Interviewer: The target is a ketosteroid isomerase-like protein from Paraburkholderia.

Target sequence: MEQKIREMLSAIDRQDMSAFGKFLADDARFVFGNGEAIHGRESIVSVVTSVLQSLTSIAHTAQRFWSLDGVAICEGRVLYVDGLRQKLDAPFVDVLDINAHGLITDYRVYVDASQLNRPQ

Starting minibinder sequence: SEYVKRMRKIIRELEKAIKELRKFGMNRLADRAQRLVDFLERKLKNGEEISLWEYIMLLFQLHVIELKVKKAKEAAKKLGGEAAAKVYAELNN

This is the structural model for those sequences.
Amino acid sequence: MEQKIREMLSAIDRQDMSAFGKFLADDARFVFGNGEAIHGRESIVSVVTSVLQSLTSIAHTAQRFWSLDGVAICEGRVLYVDGLRQKLDAPFVDVLDINAHGLITDYRVYVDASQLNRPQ
Amino acid sequence: SEYVKRMRKIIRELEKAIKELRKFGMNRLADRAQRLVDFLERKLKNGEEISLWEYIMLLFQLHVIELKVKKAKEAAKKLGGEAAAKVYAELNN
């Protein structure tokens, strides 16, 4: 499970959205922060692709993993860089529901973007 | 500036989506989109920029809203008009 999550995050960091999509069940659900849920593999890949194309880069550093009874949790840091060289380095938690076939059925992303000083 | 261009582009796309959402009776989502427009218009009026986190969140929210409009249009085309779009809106509201 840990290796699979690391591979998925690596695919996202490379912007290899075909590889990212292969980790999702056909009817997967995705939520970023407190946003609206996205339903369906194709829809999730489409939205994530569009957002990442507006950034210069994204990089995950996965640090800790837990799994039990078809739920996995990954904790670490994520670095976002936009086309204006602004950076956001923040802690993240991914909460993943995984079916018996090893595919993600629910993918929830939480990022703590609080900062005392704003990025330049 | 590039940030002003980004905000104005997002506003234009949100306003286009709001028109479609209201046409399909998806008023809860249209009101949410309008609040995003109001937030951005306030930033522009005050000469303020959005943070990178705000930009990322706005991008996600915009693209999800656009996806829901696209799906409502597809439902209306395939299932015969506004009745199908309203059913879709109730399921995703």
């Amino acid at each position: 499970m840990e290796q699979k999550i690391r591979e998925m995050l690596s695919a996202i960091d490379r912007q290899d959205m075909s590889a990212f999509g292969k980790f999702l069940a056909d009817d997967a659900r995705f939520v970023f922060g407190n946003g609206e849920a996205i339903h369906g593999r194709e829809s999730i890949v489409s939205v994530v692709t569009s957002v990442l194309q507006s950034l210069t880069s994204i990089a995950h550093t996965a640090q800790r993993f837990w799994s039990l009874d078809g739920v996995a949790i990954c904790e670490g840091r994520v670095l976002y860089v936009d086309g204006l060289r602004q950076k956001l380095d923040a802690p993240f938690v991914d909460v993943l529901d995984i079916n018996a076939h090893g595919l993600i059925t629910d993918y929830r992303v939480y990022v703590d973007a609080s900062q005392l000083n704003r990025p330049q | 500036s590039e940030y002003v261009k980004r905000m104005r582009k997002i506003i234009r796309e949100l306003e286009k989506a709001i028109k479609e959402l209201r046409k399909f009776g998806m008023n809860r989502l249209a009101d949410r989109a309008q609040r995003l427009v109001d937030f951005l218009e306030r930033k522009l009026k005050n000469g303020e920029e959005i943070s990178l986190w705000e930009y990322i969140m706005l991008l996600f929210q915009l693209h999800v809203i656009e996806l829901k409009v696209k799906k409502a249009k597809e439902a209306a085309k395939k299932l015969g008009g506004e009745a199908a779009a309203k059913v879709y809106a109730e399921l995703n509201n």

Designer: All the structures here are computed, as are the outcomes judged from their interfaces; nothing is measured.

Interviewer: What does the binder swap Leu52Phe do?

Designer: Predicted binding is weaker, so the starting design remains the reference, meaning the best design so far. Leu52, on binder helix 3, nestles among the target's Tyr80, Asp82, Gln86, Lys87 and Leu88. Phenylalanine keeps those neighbours and adds target Leu55 and Val81, but binder Phe60 loses target Val47. The larger ring may shift how the helix sits, a cost that new polar contacts elsewhere apparently don't repay.

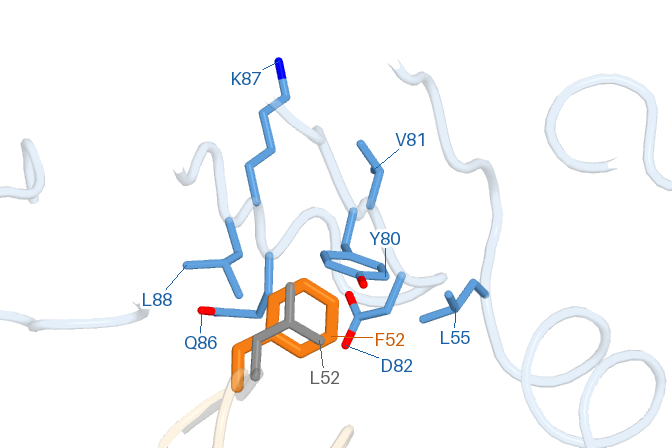
Binder swap Leu52Phe, with the old side chain gray, the new one orange, and target residues including Tyr80, Gln86 and Leu88 blue. Each close-up shows one of several predicted models, with close polar atoms joined by dashes; the text goes by what most predictions agree on, which may be fewer bonds.

Interviewer: What about Tyr3His?

Designer: This mutant is expected to be a stronger binder and becomes the reference. On binder helix 1, tyrosine lies against target Leu84 and Gln86 and hydrogen-bonds to the latter. Histidine keeps only Leu84, so the contacts don't explain the gain.

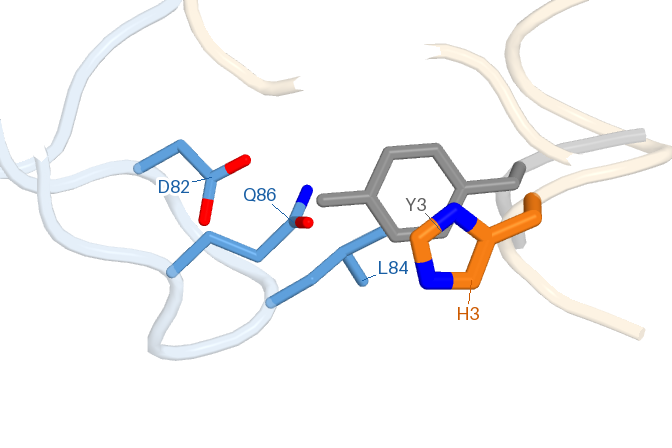
Binder swap Tyr3His beside target Asp82, Leu84 and Gln86.

Interviewer: And Ile50Leu?

Designer: It scores level with the reference and isn't kept. Either side chain in this binder loop only grazes target Gln86, so there is little contact to change.

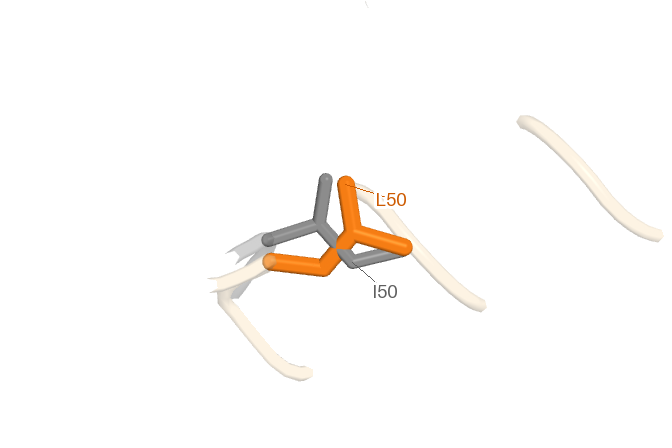
Binder swap Ile50Leu, with no target residue near enough to draw.

Interviewer: How does Leu59Phe fare?

Designer: Predicted binding is far weaker, and leucine stays. Both side chains reach from binder helix 3 to Val51 and Ser54 on a target helix, so the contacts alone don't account for the drop. One possibility is that a rigid aromatic ring fits poorly where the helices meet.

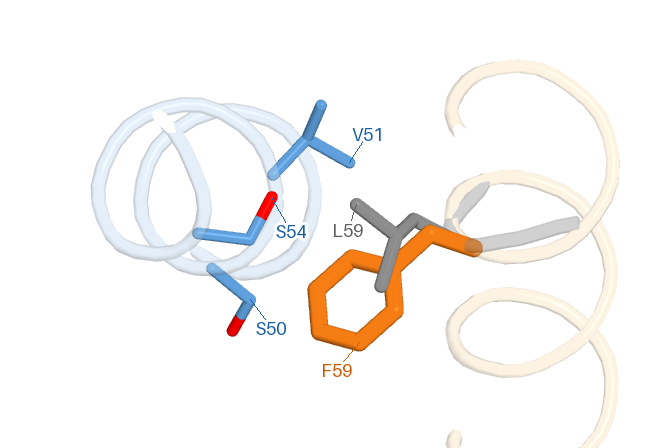
Binder swap Leu59Phe with target Ser50, Val51 and Ser54.

Interviewer: What happens with Tyr55Lys?

Designer: It scores below the reference and is set aside. Tyr55, on binder helix 3, rests against target Leu55. Lysine trades that for a salt bridge with target Asp82 and a hydrogen bond to the backbone of target Ser54. Meanwhile binder Leu59 loses target Val51 and Ser54, and binder His63 also loses Val51. The new polar bonds seem not to make up for the lost packing.

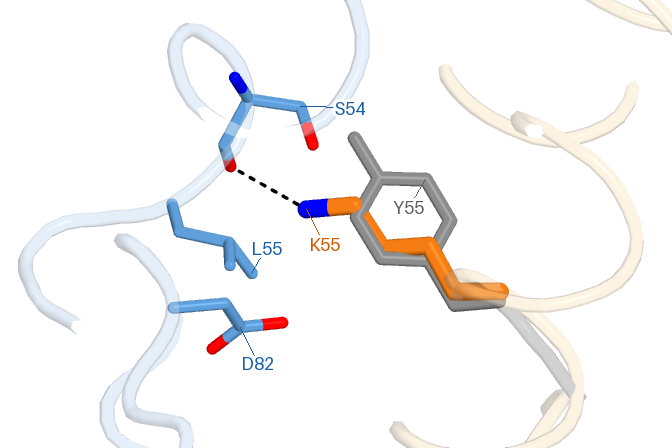
Binder swap Tyr55Lys with target Ser54, Leu55 and Asp82.

Interviewer: And Tyr55Phe, at the same position?

Designer: Predicted binding is about the same, so tyrosine remains. Without the hydroxyl, the ring's contact with target Leu55 becomes faint, and it just brushes target Ser54 and Asp82. Together with the lysine result, this suggests that an uncharged ring suits the position and the hydroxyl is dispensable.

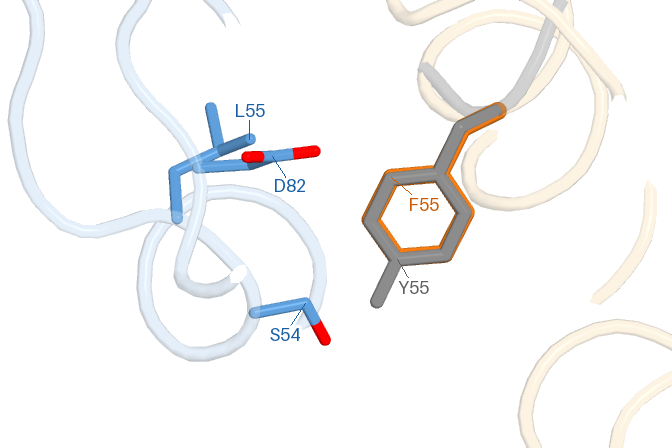
Binder swap Tyr55Phe with target Ser54, Leu55 and Asp82.

Interviewer: What does Ser51Asn do?

Designer: The mutant scores about even with the reference and isn't carried forward. Serine in this binder loop has no consistent target partner, and asparagine only skims target Gln86, probably too lightly to matter.

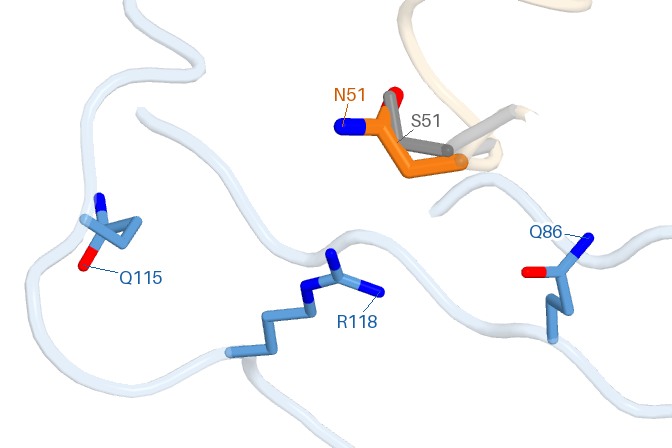
Binder swap Ser51Asn near target Gln86, Gln115 and Arg118.

Interviewer: How about Arg6Gly?

Designer: That is expected to be a weaker binder, so arginine stays. From binder helix 1, Arg6 forms a salt bridge with target Asp82 and leans on target Leu84. Glycine has no side chain and loses both, which plausibly explains the result. Its flexibility may also loosen the helix.

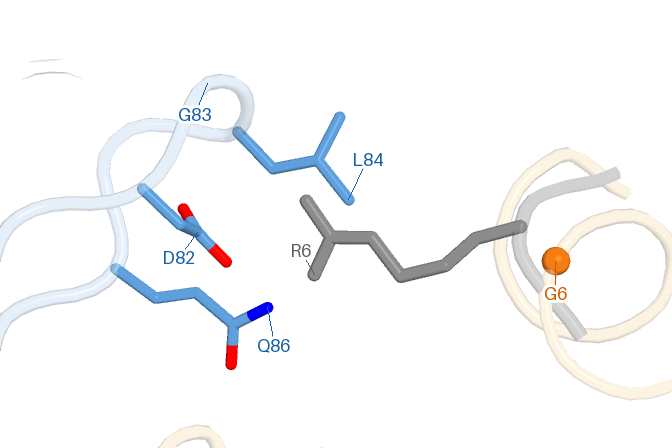
Binder swap Arg6Gly with target Asp82, Gly83, Leu84 and Gln86.

Interviewer: Back at position 52, what about Leu52Arg?

Designer: It scores far below the reference, which keeps its leucine. Arginine still touches target Gln86 and hydrogen-bonds to the backbone of target Lys87, but gives up the packing against target Tyr80, Asp82 and Leu88. As with phenylalanine, polar contacts appear elsewhere while binder Phe60 loses target Val47. I infer that this partly greasy site prefers a compact nonpolar side chain, and tolerates added length and charge even less than a ring.

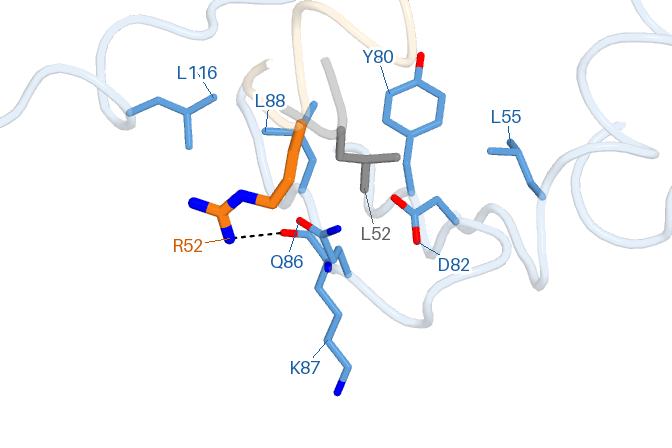
Binder swap Leu52Arg among target residues including Tyr80, Gln86, Lys87 and Leu88.

Interviewer: What comes of Met57Val?

Designer: Predicted binding hardly moves, and methionine is retained. On binder helix 3 it sits against target Phe32, which the shorter valine scarcely reaches. Binder Trp53, Ile56 and Phe60 also cover that ring, perhaps making this contact expendable.

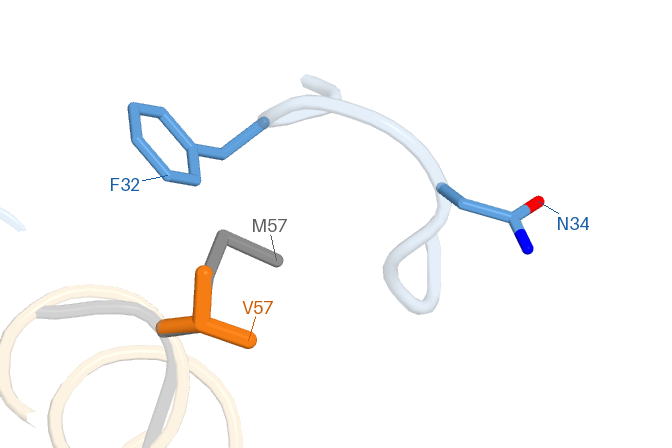
Binder swap Met57Val near target Phe32 and Asn34.

Interviewer: And Val64Ile?

Designer: Predicted binding is stronger, so this swap joins Tyr3His in the reference. Valine on binder helix 3 contacts target Glu36 and Ile38. Isoleucine holds both and extends to target Val47, although binder Arg32 stops packing against Glu36. The extra carbon probably fills a little nonpolar space while preserving the branched shape.

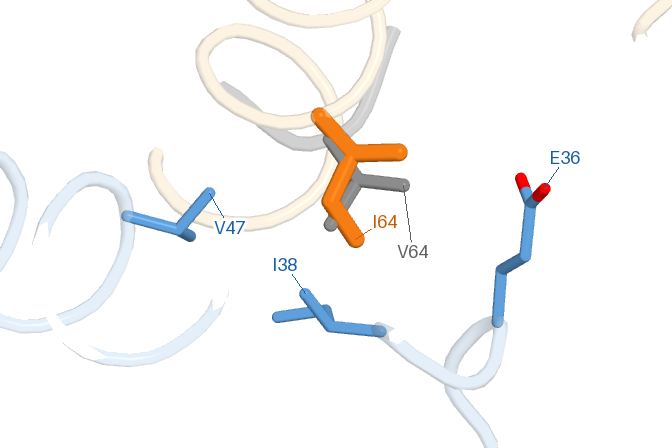
Binder swap Val64Ile with target Glu36, Ile38 and Val47.

Interviewer: What about its neighbour, Ile65Thr?

Designer: It scores much like the reference and isn't adopted. Neither side chain at this helix 3 position contacts the target consistently. Elsewhere, binder Tyr55 settles against target Leu55 and binder Gln61 hydrogen-bonds to target Glu36, without an evident benefit.

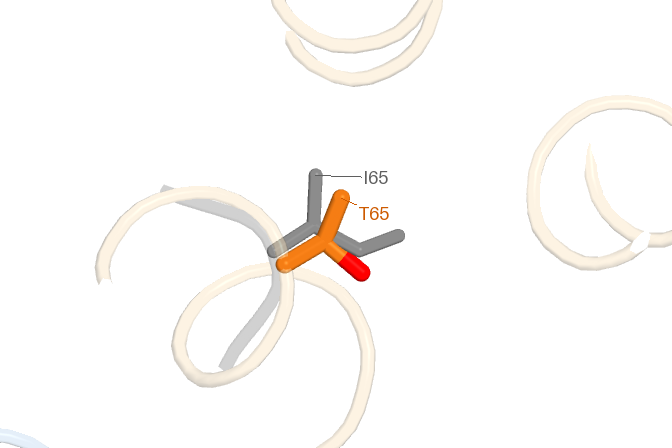
Binder swap Ile65Thr, with no target residue close enough to show.

Interviewer: How does Ile50Leu do now that the binder has Ile64?

Designer: Again predicted binding is essentially unchanged, and the reference stands. Both loop side chains still make only glancing contact with target Gln86.

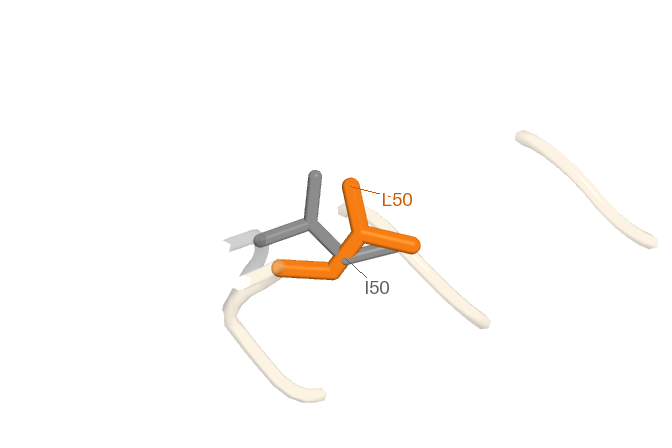
Binder swap Ile50Leu, with no target residue within drawing range.

Interviewer: What does Leu67Tyr give?

Designer: A mutant expected to bind about equally well, so leucine stays. On binder helix 3, leucine meets target Ser43 and Val47, whereas tyrosine meets target Ser43 and Ser46. That looks like an even trade along the target helix, at a spot with room for a ring.

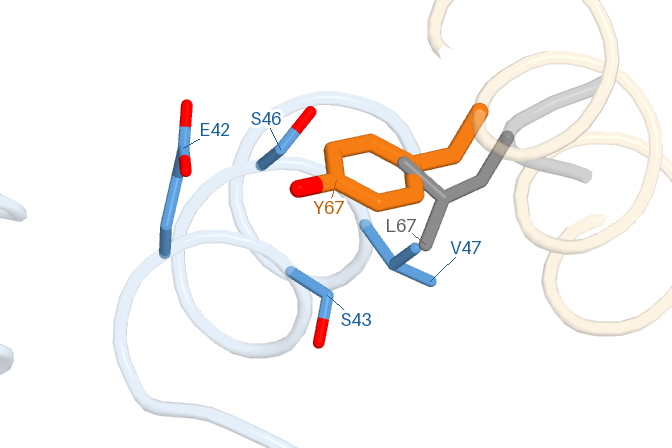
Binder swap Leu67Tyr with target Glu42, Ser43, Ser46 and Val47.

Interviewer: Suppose Ile50Thr, Tyr55Phe, His63Leu and Leu67Lys come together?

Designer: The combination scores below the reference, and none of it is kept. Binder Thr50 grazes target Gln86 as isoleucine does, while binder Phe55 retains a faint touch on target Ser54 alone. Farther along helix 3, binder Leu63 keeps target Ser50 but exchanges Val51 for Val47, and binder Lys67 keeps target Ser43 but loses Val47. Binder Leu59 also loses target Ser54. Looser packing along the target helix may outweigh new contacts with target Glu36 and Gln86, but no single swap can be blamed.

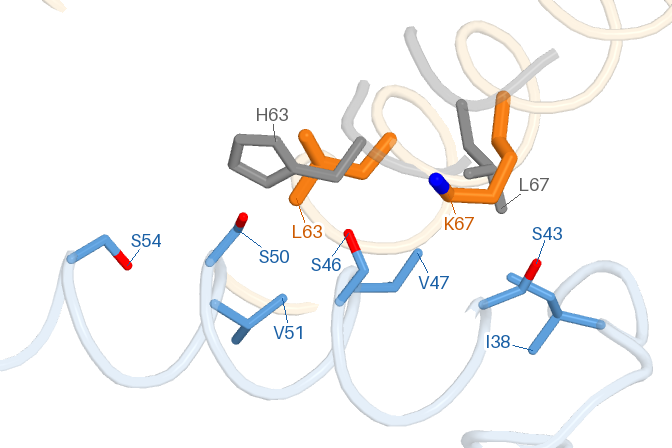
Binder swaps His63Leu and Leu67Lys with target residues including Ser43, Val47, Ser50 and Val51.

Interviewer: What about Phe60Tyr?

Designer: Predicted binding stays about level, leaving the reference as it is. Phe60, on binder helix 3, sits among target Phe30, Phe32, Val47 and Val51. Tyrosine loses Val51, adds target Gly35 and Ile38, and hydrogen-bonds to the backbone of target Phe32 and Glu36. Binder Ile56 also gains target Leu55. Burying a hydroxyl means stripping away its water, so the new bonds may only cover that cost.

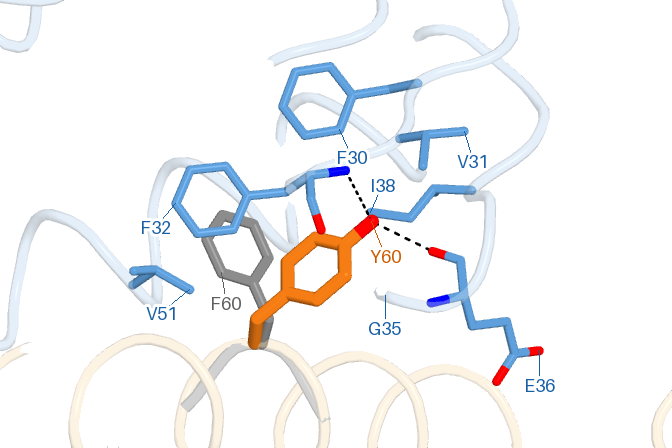
Binder swap Phe60Tyr with target residues including Phe30, Phe32, Glu36 and Ile38.

Interviewer: And Ile50Leu, Phe60Tyr, Ile65Thr and Ala83Glu together?

Designer: This mutant is expected to be a stronger binder, and all four swaps enter the reference. Binder Tyr60 again bonds to the backbone of target Phe32 and Glu36, and now also presses against Glu36. Binder Gln61 gains a hydrogen bond to that glutamate, and binder Ile56 reaches target Leu55. Binder Leu50 only brushes target Gln86, and binder positions 65 and 83, the latter on helix 4, have no consistent target contact before or after.

The first three swaps each make little difference alone, and Ala83Glu is never tested alone. Small effects may add up, or the glutamate may act indirectly, so the credit belongs to the set.

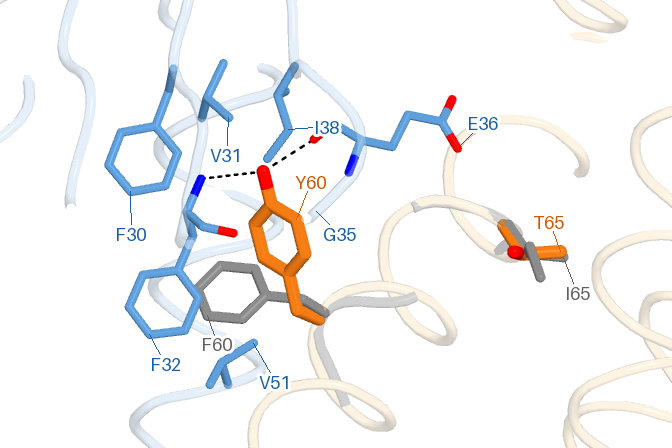
Binder swaps Phe60Tyr and Ile65Thr with target residues including Phe32, Gly35, Glu36 and Ile38.

Interviewer: Which design ranks best overall?

Designer: That one, carrying Tyr3His, Ile50Leu, Phe60Tyr, Val64Ile, Ile65Thr and Ala83Glu. Its predicted binding is far stronger than the starting design's, and its interface is modelled with confidence.

Final sequence: SEHVKRMRKIIRELEKAIKELRKFGMNRLADRAQRLVDFLERKLKNGEELSLWEYIMLLYQLHITELKVKKAKEAAKKLGGEEAAKVYAELNN

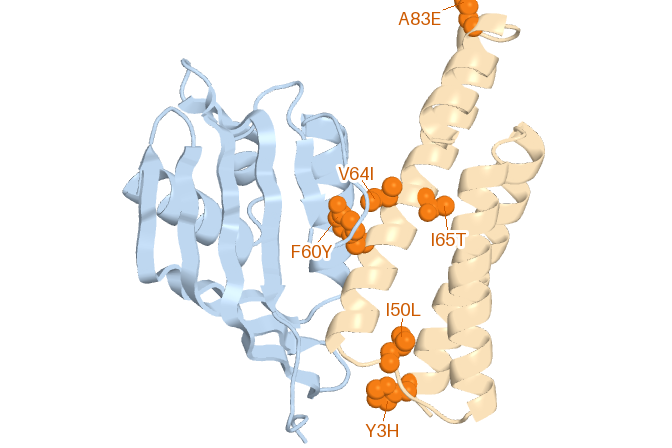
The whole final complex, with the target pale blue, the binder pale orange, and side chains that differ from the start as orange spheres.

Interviewer: So what does this target want from a binder?

Designer: The predictions favor a closely fitted, largely nonpolar face on binder helix 3. That means leucine at 52 against target Tyr80 and Leu88, binder Trp53 and Ile56 around target Phe32, and leucine at 59 against target Val51. An aromatic ring suits binder positions 55 and 60, with tyrosine at 60 in the best combination, and isoleucine at 64 reaches target Ile38 and Val47.

Around that face, they favor histidine at binder position 3 and arginine at 6, the latter pairing with target Asp82. In the best model, binder Arg32, Gln61 and Lys68 also make polar contacts with target Glu36, though no swap tests them. Binder positions 50, 51, 57, 65 and 67 tolerate the single swaps tried.

The predictions argue against phenylalanine at binder position 52 or 59, a positive charge at 52 or 55, and glycine at 6. In these models, a new salt bridge or hydrogen bond is no assurance of stronger binding, especially when packing is lost in exchange.